The binder covered a patch of an ATP-binding protein from Bifidobacteriaceae where a helix, carrying both polar and hydrophobic side chains, lies beside a strand and its adjoining loops. All structures and effects on binding here were computed and may be mistaken.

Target sequence: MKVTIGVKHVKDTISFESDQSEQDIQNIIESAIKDEKAINLTDKNNRKIFIMADSFAYAIIGDTPTHTVGFNAF

Starting binder, a nanobody numbered sequentially along its chain: QVQLVESGGGSVQAGGSLRLSCAASGYTFSIKTMGWFRQAPGKEREGVAALGVNTGFTYYADSVKGRFTVSLDNAKNTVYLQMNSLKPEDTALYYCAATRQYVLQGFREEFWDYWGQGTQVTVSA

Computed backbone of the complex, before any changes:
């Protein structure tokens, strides 16, 4: 499952693969934002990804982008 | 292929209310997020509200929080935007948008695959 996270004031995104389900990742992010707590996720290599709630800009969950500016989606 | 058709725009006095509708047709079962954008004359298009189709999670631009509510009628493949306590600065062309990705708090236009033609909302002082 591909996860892409945008951080405020940072141009590049954080992208990683997760073994968690789409629904679990959605619930973790939504709960953290509502509670104003850090988003705490783990990638396929058991690396921890922490994003502070006030730094979080957006998330895209899933791996089916149909386009990006200037090139084909994969 | 998805088509989005907005309706419900019009003119209203400040403090009034309007409800916009966006009917989706075509290949709609792939849509994961639907939302509303707006563009005032001479300004860039901005996000207003969005809703996760399967989750019901909603998010709003700060300028409309507490005044606008996005909702979904799955049986009709229709998303609504209830706009209350309207202000002259809410005057804009309102667009429905949809995407095949689950997008949380993302209003960047490149995340959104499908766009309607827009419906005009005009709020008089």
């Amino acid at each position: 499952m591909k996860v892409t996270i945008g951080v405020k004031h940072v141009k590049d995104t954080i992208s990683f693969e997760s073994d968690q389900s789409e629904q679990d990742i959605q619930n973790i992010i939504e709960s953290a934002i509502k509670d104003e707590k850090a988003i705490n996720l783990t990638d396929k290599n058991n690396r921890k990804i922490f994003i502070m709630a006030d730094s979080f800009a957006y998330a895209i969950i899933g791996d089916t982008p149909t386009h990006t500016v200037g090139f084909n989606a994969f | 292929q998805v088509q989005l058709v907005e309706s419900g725009g019009g003119s209203v006095q400040a403090g009034g209310s309007l409800r916009l509708s966006c009917a989706a047709s075509g290949y709609t079962f792939s849509i994961k997020t639907m939302g509303w954008f707006r563009q005032a004359p001479g300004k860039e298009r901005e996000g207003v509200a969005a809703l996760g189709v399967n989750t019901g999670f909603t998010y709003y631009a700060d300028s409309v929080k507490g005044r606008f509510t996005v909702s979904l009628d799955n049986a009709k493949n229709t998303v609504y935007l209830q706009m209350n306590s309207l202000k002259p600065e809410d005057t804009a062309l309102y667009y429905c948008a949809a995407t095949r990705q689950y997008v949380l708090q993302g209003f960047r236009e490149e995340f959104w695959d499908y766009w309607g033609q827009g419906t005009q909302v005009t709020v008089s002082a």

The nanobody's CDR3 loop paired backbone to backbone with Ala59 and Ile61 of the target strand, while CDR1 and CDR2 met the helix. Each round was compared with the reference, the best design up to that point.

## Round 1

The substitution was phenylalanine 111 to leucine, at a CDR3 position resting on target Tyr58 and Ile60. It was predicted to impair binding. The variant could not be placed reliably on the target, perhaps because leucine covers these strand residues less fully than a ring.

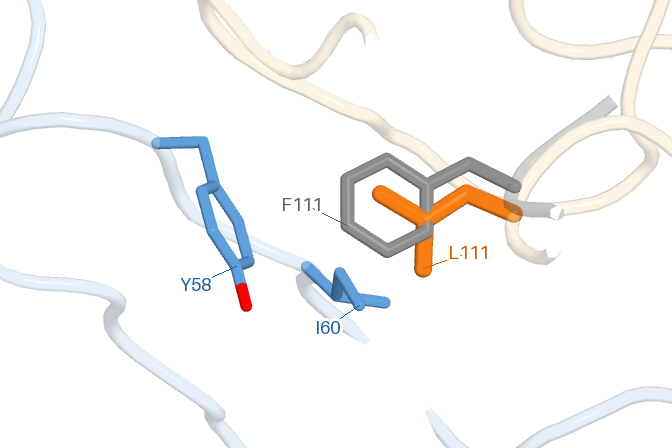
Phenylalanine 111 to leucine near target Tyr58 and Ile60, with the old side chain gray, the new one orange and target residues blue. These views use one predicted model apiece and draw its polar contacts as dashes; the text counts only contacts that most of the models share.

## Round 2

Arginine 100 to lysine was paired with aspartate 113 to glutamate. The arginine only grazed target Thr64 and Thr66, and the aspartate had no lasting contact. The pair yielded a binder predicted to be about equivalent to the reference. Neither new residue engaged the target steadily, and keeping both charges at the periphery presumably disturbed little.

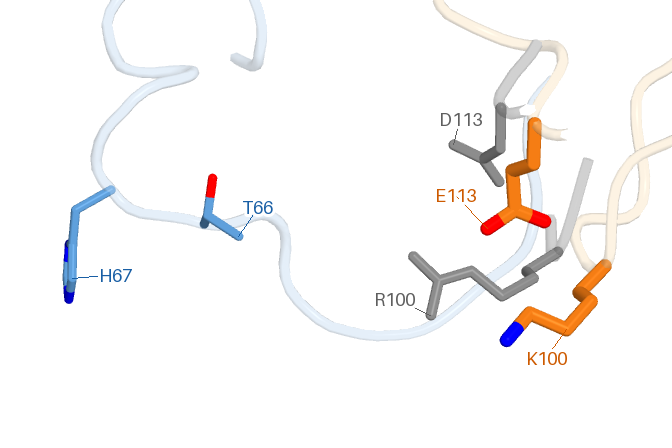
Arginine 100 to lysine and aspartate 113 to glutamate, with target Thr66 and His67.

## Round 3

Glycine 52 to threonine in CDR2 accompanied glutamine 101 to arginine in CDR3. The glycine had no steady contact, while the glutamine lay against target Ile60, Thr64 and Pro65. Predicted binding improved greatly, and this design became the reference.

Arg101 kept those contacts and reached target Asp63, whose charge may suit it. Thr52 just brushed the helix, but nearby Asn54 and Thr55 gained hydrogen bonds to target Gln26 and Glu30, respectively. Either substitution could have driven the gain.

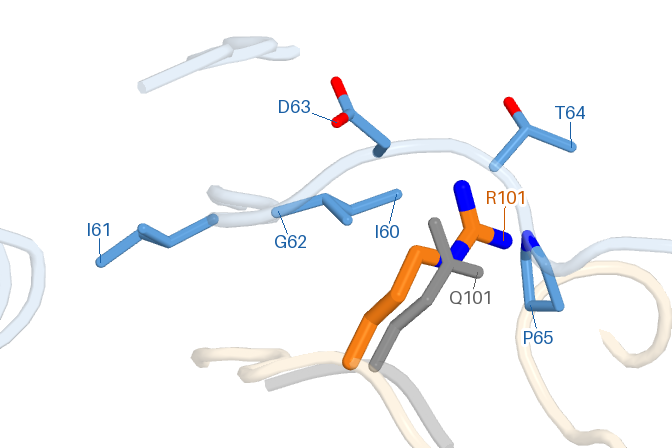
Glutamine 101 to arginine beside target Ile60 through Pro65.

## Round 4

Leucine 104 to methionine came with arginine 108 to tyrosine. The leucine sat against target Ile29, Glu30 and Ile33, with a backbone bond to Ala59, and the arginine hydrogen-bonded to target Tyr58. In this model, the pair left the binder much worse at binding.

Met104 traded Glu30 and Ile33 for packing on Ala59 and Ile61, and Tyr108 leaned on Tyr58 without the hydrogen bond. Either change could have been costly.

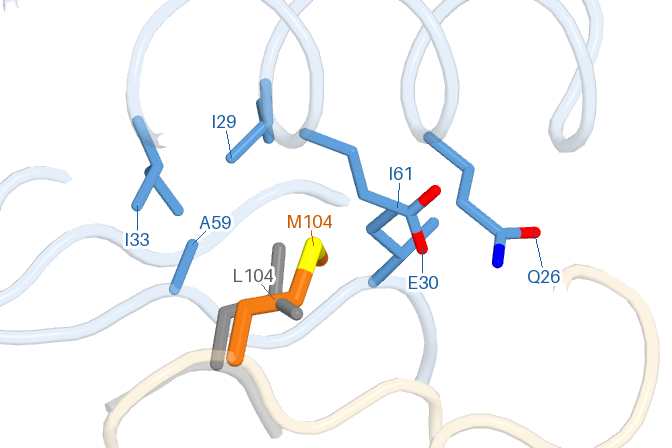
Leucine 104 to methionine among target Ile29, Ile33, Ala59 and Ile61.

## Round 5

Leucine 104 to glutamine, alone, altered the side chain lying against target Ile29, Glu30 and Ile33. It severely impaired predicted binding. No dependable pose emerged, suggesting that a polar amide was poorly suited to this largely hydrophobic groove between helix and strand.

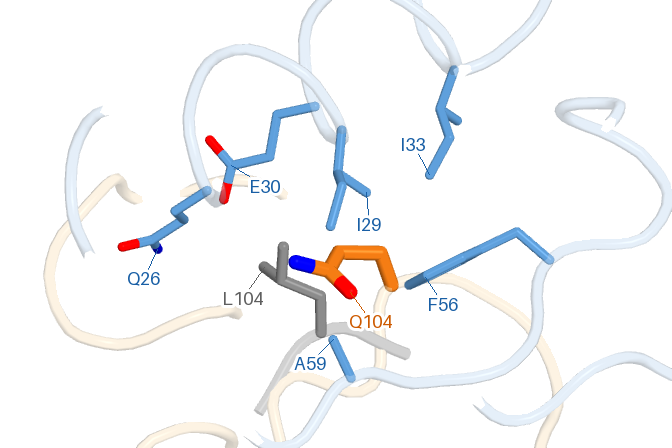
Leucine 104 to glutamine near target Ile29, Glu30, Ile33 and Ala59.

## Round 6

Arginine 101 to tyrosine and leucine 104 to arginine changed the residues covering target Ile60 and Asp63 to Pro65, and the groove at Ile29. Together they yielded a much looser binder in prediction, with no trustworthy pose. Burying a charge among isoleucines was a plausible cause, though the tyrosine may have contributed.

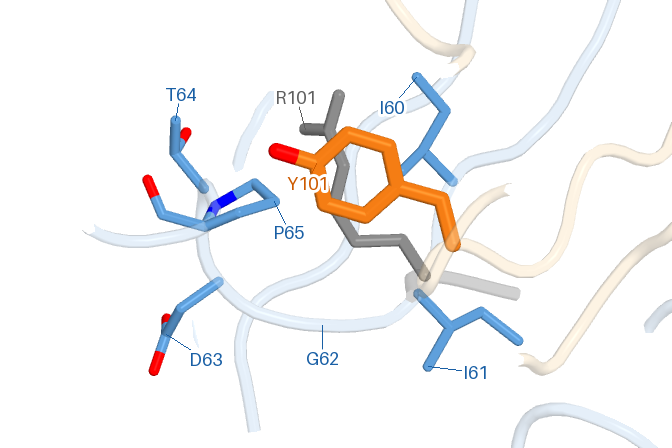
Arginine 101 to tyrosine, overlaid on the earlier pose, beside target Ile60 through Pro65.

## Round 7

Arginine 100 to threonine and phenylalanine 111 to arginine replaced residues touching target Pro65 and the Tyr58–Ile60 surface, respectively. Computed binding worsened sharply.

Thr100 made no steady contact. Arg111 still lay on Tyr58 and Ile60 and hydrogen-bonded to the tyrosine, but binder Arg108 lost its own bond there. The new bond apparently did not offset the losses.

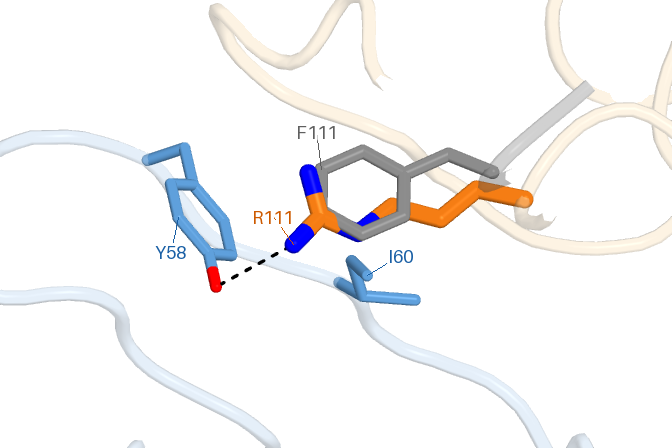
Phenylalanine 111 to arginine against target Tyr58 and Ile60.

## Round 8

Phenylalanine 111 to leucine returned, now with aspartate 113 to glycine. The ring covered target Tyr58 and Ile60, and the aspartate skimmed Pro65. The modelled binder appeared much worse at binding.

Leu111 reached only Ile60, consistent with round 1. Gly113 had no steady contact and may also have made the loop more flexible.

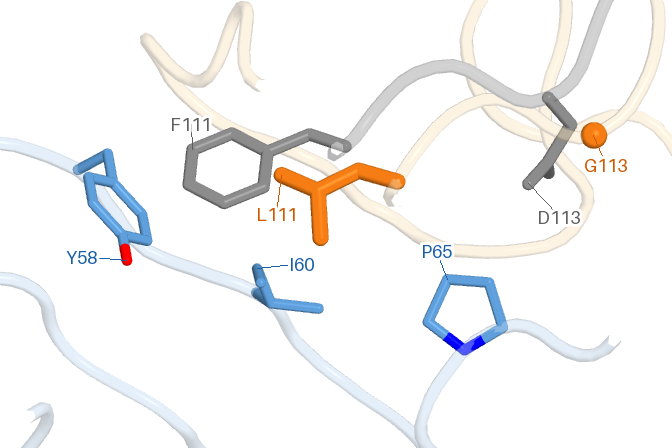
Phenylalanine 111 to leucine and aspartate 113 to glycine, with target Tyr58, Ile60 and Pro65.

## Round 9

Leucine 104 to phenylalanine changed the occupant of the groove at target Ile29, Glu30 and Ile33. It was predicted to improve binding, and the variant became the reference.

The ring kept leucine's contacts and added packing on target Ala59 and Ile61. Bridging helix and strand with a nonpolar side chain seemingly outweighed the loss of binder Arg108's hydrogen bond to target Tyr58.

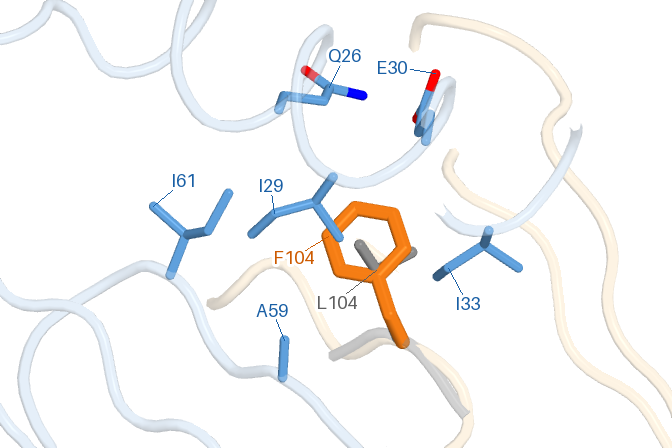
Leucine 104 to phenylalanine among target Ile29, Ile33, Ala59 and Ile61.

## Round 10

Valine 103 to isoleucine was combined with phenylalanine 104 to asparagine. The valine touched target Ile60, and the ring spanned the groove from Ile33 to Ile61. The result was a far looser predicted binder that found no convincing pose. As in round 5, an amide in the groove was the likely problem, although the isoleucine was not tested separately.

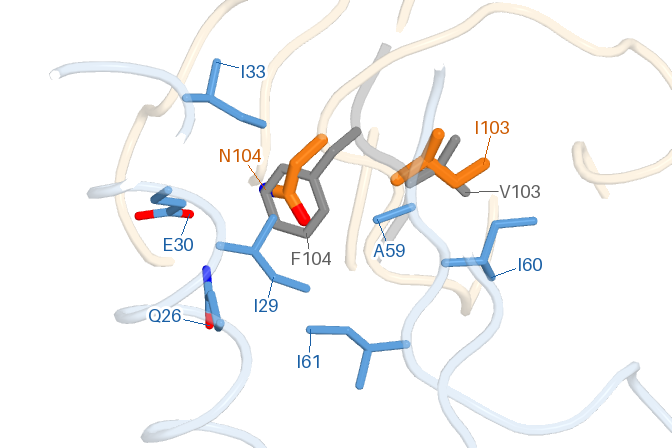
Phenylalanine 104 to asparagine and valine 103 to isoleucine, overlaid on the earlier pose, near target Ile29, Ile33, Ile60 and Ile61.

## Round 11

The substitutions were asparagine 54 to tyrosine and tyrosine 114 to phenylalanine. The asparagine hydrogen-bonded to target Gln26, while position 114 had no steady contact. Predicted binding worsened.

Tyr54 rested against target Gln23 and Gln26 without that bond, and binder Thr55 lost its bond to Gln26 too. Phe114 stayed clear of the target, so disrupted hydrogen bonding in CDR2 seemed the likelier explanation.

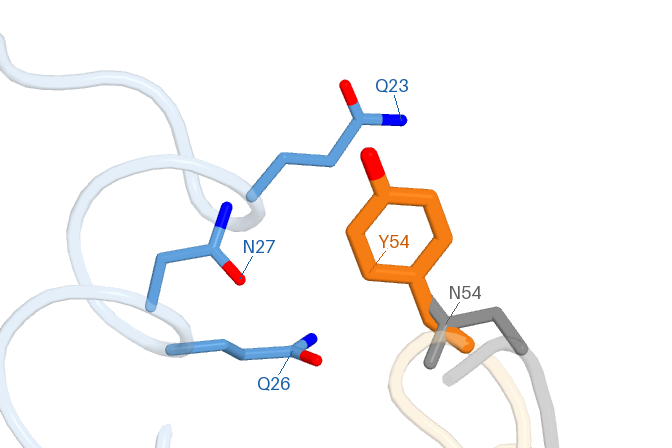
Asparagine 54 to tyrosine beside target Gln23, Gln26 and Asn27.

## Round 12

Asparagine 54 to threonine, at the bond to target Gln26, came with phenylalanine 57 to asparagine, where the ring lay on target Glu30 and Ile33. In the model, they left the binder far worse at binding.

The pose changed. Thr54 still bonded to Gln26 and Asn57 bonded to Glu30, but the cover over Ile33 was gone, which may have mattered more.

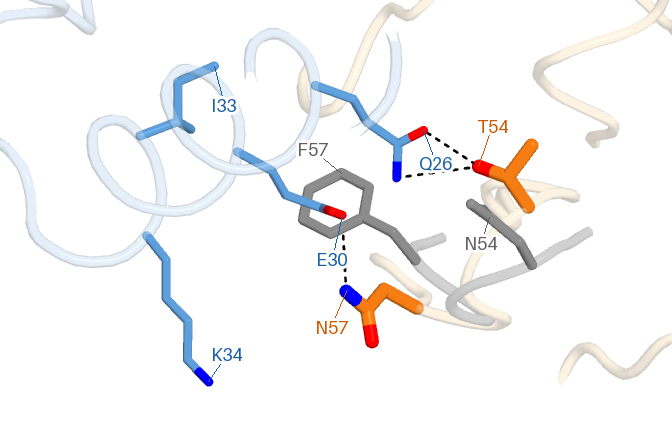
Phenylalanine 57 to asparagine and asparagine 54 to threonine, with target Gln26, Glu30 and Ile33.

## Round 13

Arginine 101 to lysine changed a side chain stretching over target Ile60, Gly62, Thr64 and Pro65. It was expected to weaken binding, according to the model.

Lysine touched only Ile60, and binder Val103 lost its contact with that residue. Since the charge was unchanged, arginine's reach and flat guanidinium group were presumably what suited this loop.

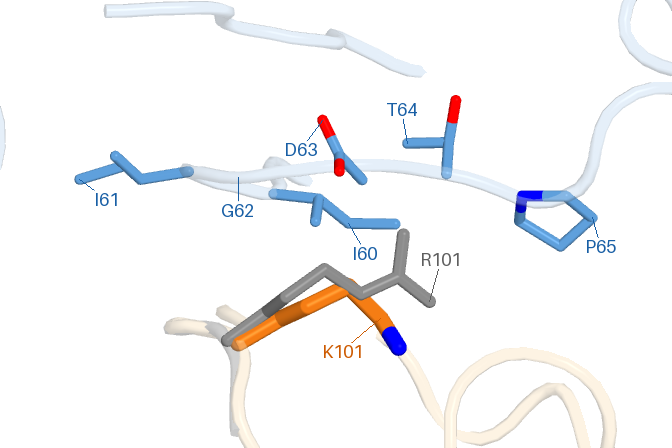
Arginine 101 to lysine beside target Ile60 through Pro65.

## Round 14

Tyrosine 102 to isoleucine accompanied phenylalanine 104 to isoleucine. The tyrosine touched target Glu22, Gln26 and Ile61, and the phenylalanine spanned the groove. The pair yielded a tighter predicted binder, which became the reference.

Ile102 kept the tyrosine's contacts, while Ile104's packing narrowed to target Ile29. Both retained their backbone bonds, and binder Gln105 regained target Ile33. The contacts did not clearly explain the gain, though beta-branched residues generally favor strand conformations.

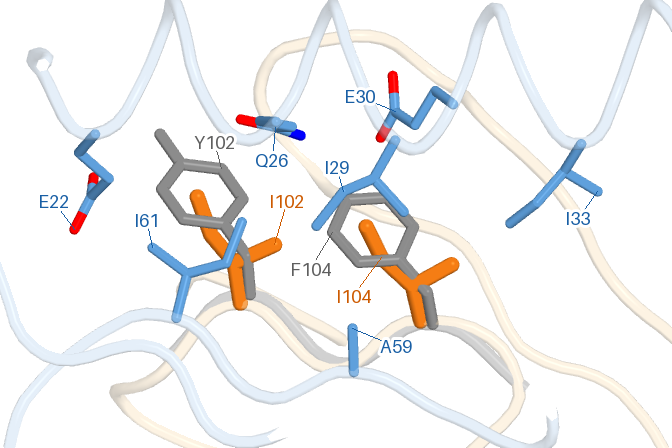
Phenylalanine 104 to isoleucine and tyrosine 102 to isoleucine, with target Glu22, Gln26, Ile29 and Ile61.

## Round 15

Isoleucine 102 to valine was tried with arginine 108 to histidine. The isoleucine touched target Glu22, Gln26 and Ile61, and the arginine was again hydrogen-bonded to Tyr58. Computed binding held about level, and the reference stayed.

Valine, also nonpolar and branched, preserved the contacts. His108 packed against Tyr58 instead of bonding, suggesting that this bond was dispensable.

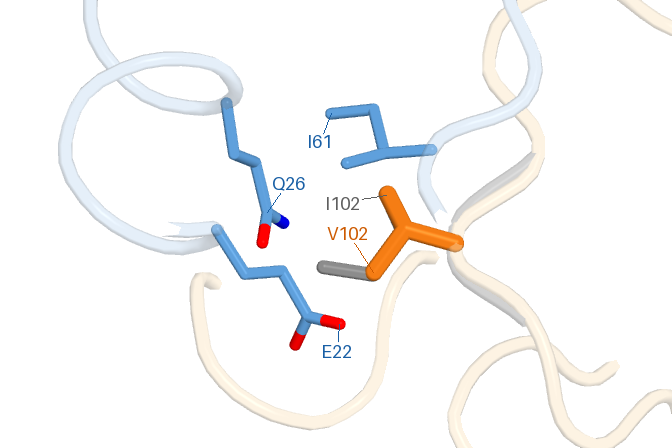
Isoleucine 102 to valine among target Glu22, Gln26 and Ile61.

## Round 16

Isoleucine 102 to asparagine and arginine 108 to tryptophan revisited the same contacts, at target Glu22, Gln26 and Ile61 and at Tyr58. The modelled binder appeared much worse at binding.

Asn102 hydrogen-bonded to Glu22 and Gln26, and Trp108 lay on Tyr58, but neighboring packing on target Glu22, Ile60 and Gly62 was lost. Polarity at 102 or bulk at 108 could have been responsible.

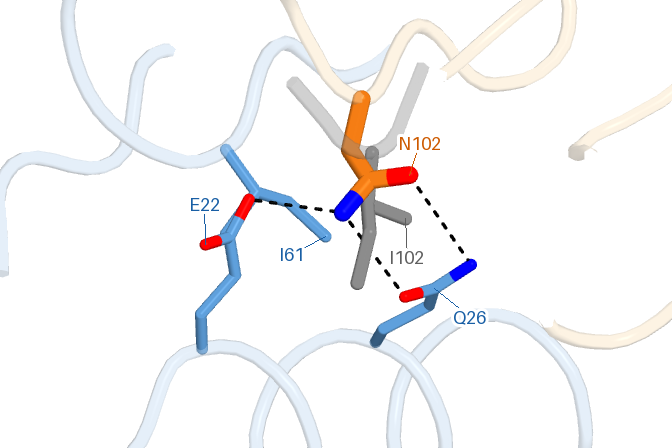
Isoleucine 102 to asparagine among target Glu22, Gln26 and Ile61.

## What the predictions favor

The best design came from round 14 and was predicted to bind far better than the start, with a confidently modelled interface. It carried glycine 52 to threonine, glutamine 101 to arginine, tyrosine 102 to isoleucine and leucine 104 to isoleucine.

Final sequence: QVQLVESGGGSVQAGGSLRLSCAASGYTFSIKTMGWFRQAPGKEREGVAALTVNTGFTYYADSVKGRFTVSLDNAKNTVYLQMNSLKPEDTALYYCAATRRIVIQGFREEFWDYWGQGTQVTVSA

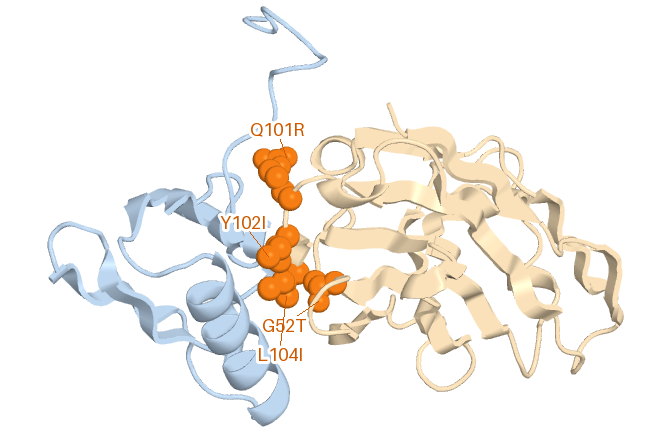
The final complex, with the target pale blue, the binder pale orange and side chains differing from the start as orange spheres.

The predictions favor a CDR3 whose positions 102 and 104 pair with the backbone of target Ile61 and Ala59 and carry nonpolar side chains: isoleucine or valine at 102, and isoleucine or phenylalanine at 104. They also favor arginine at 101 along the target loop, and phenylalanine at 111 over target Tyr58 and Ile60. On the helix, the preferred design used small polar residues at 52, 54 and 55 to bond with target Gln26 and Glu30, Phe57 to cover target Ile33, and Lys32 to form a salt bridge with target Glu22.

The clearest things to avoid are polar side chains at 104, lysine at 101 and leucine at 111. Large aromatics at 54 or 108 and asparagine at 57 or 102 are also suspect, though they appeared only alongside other substitutions.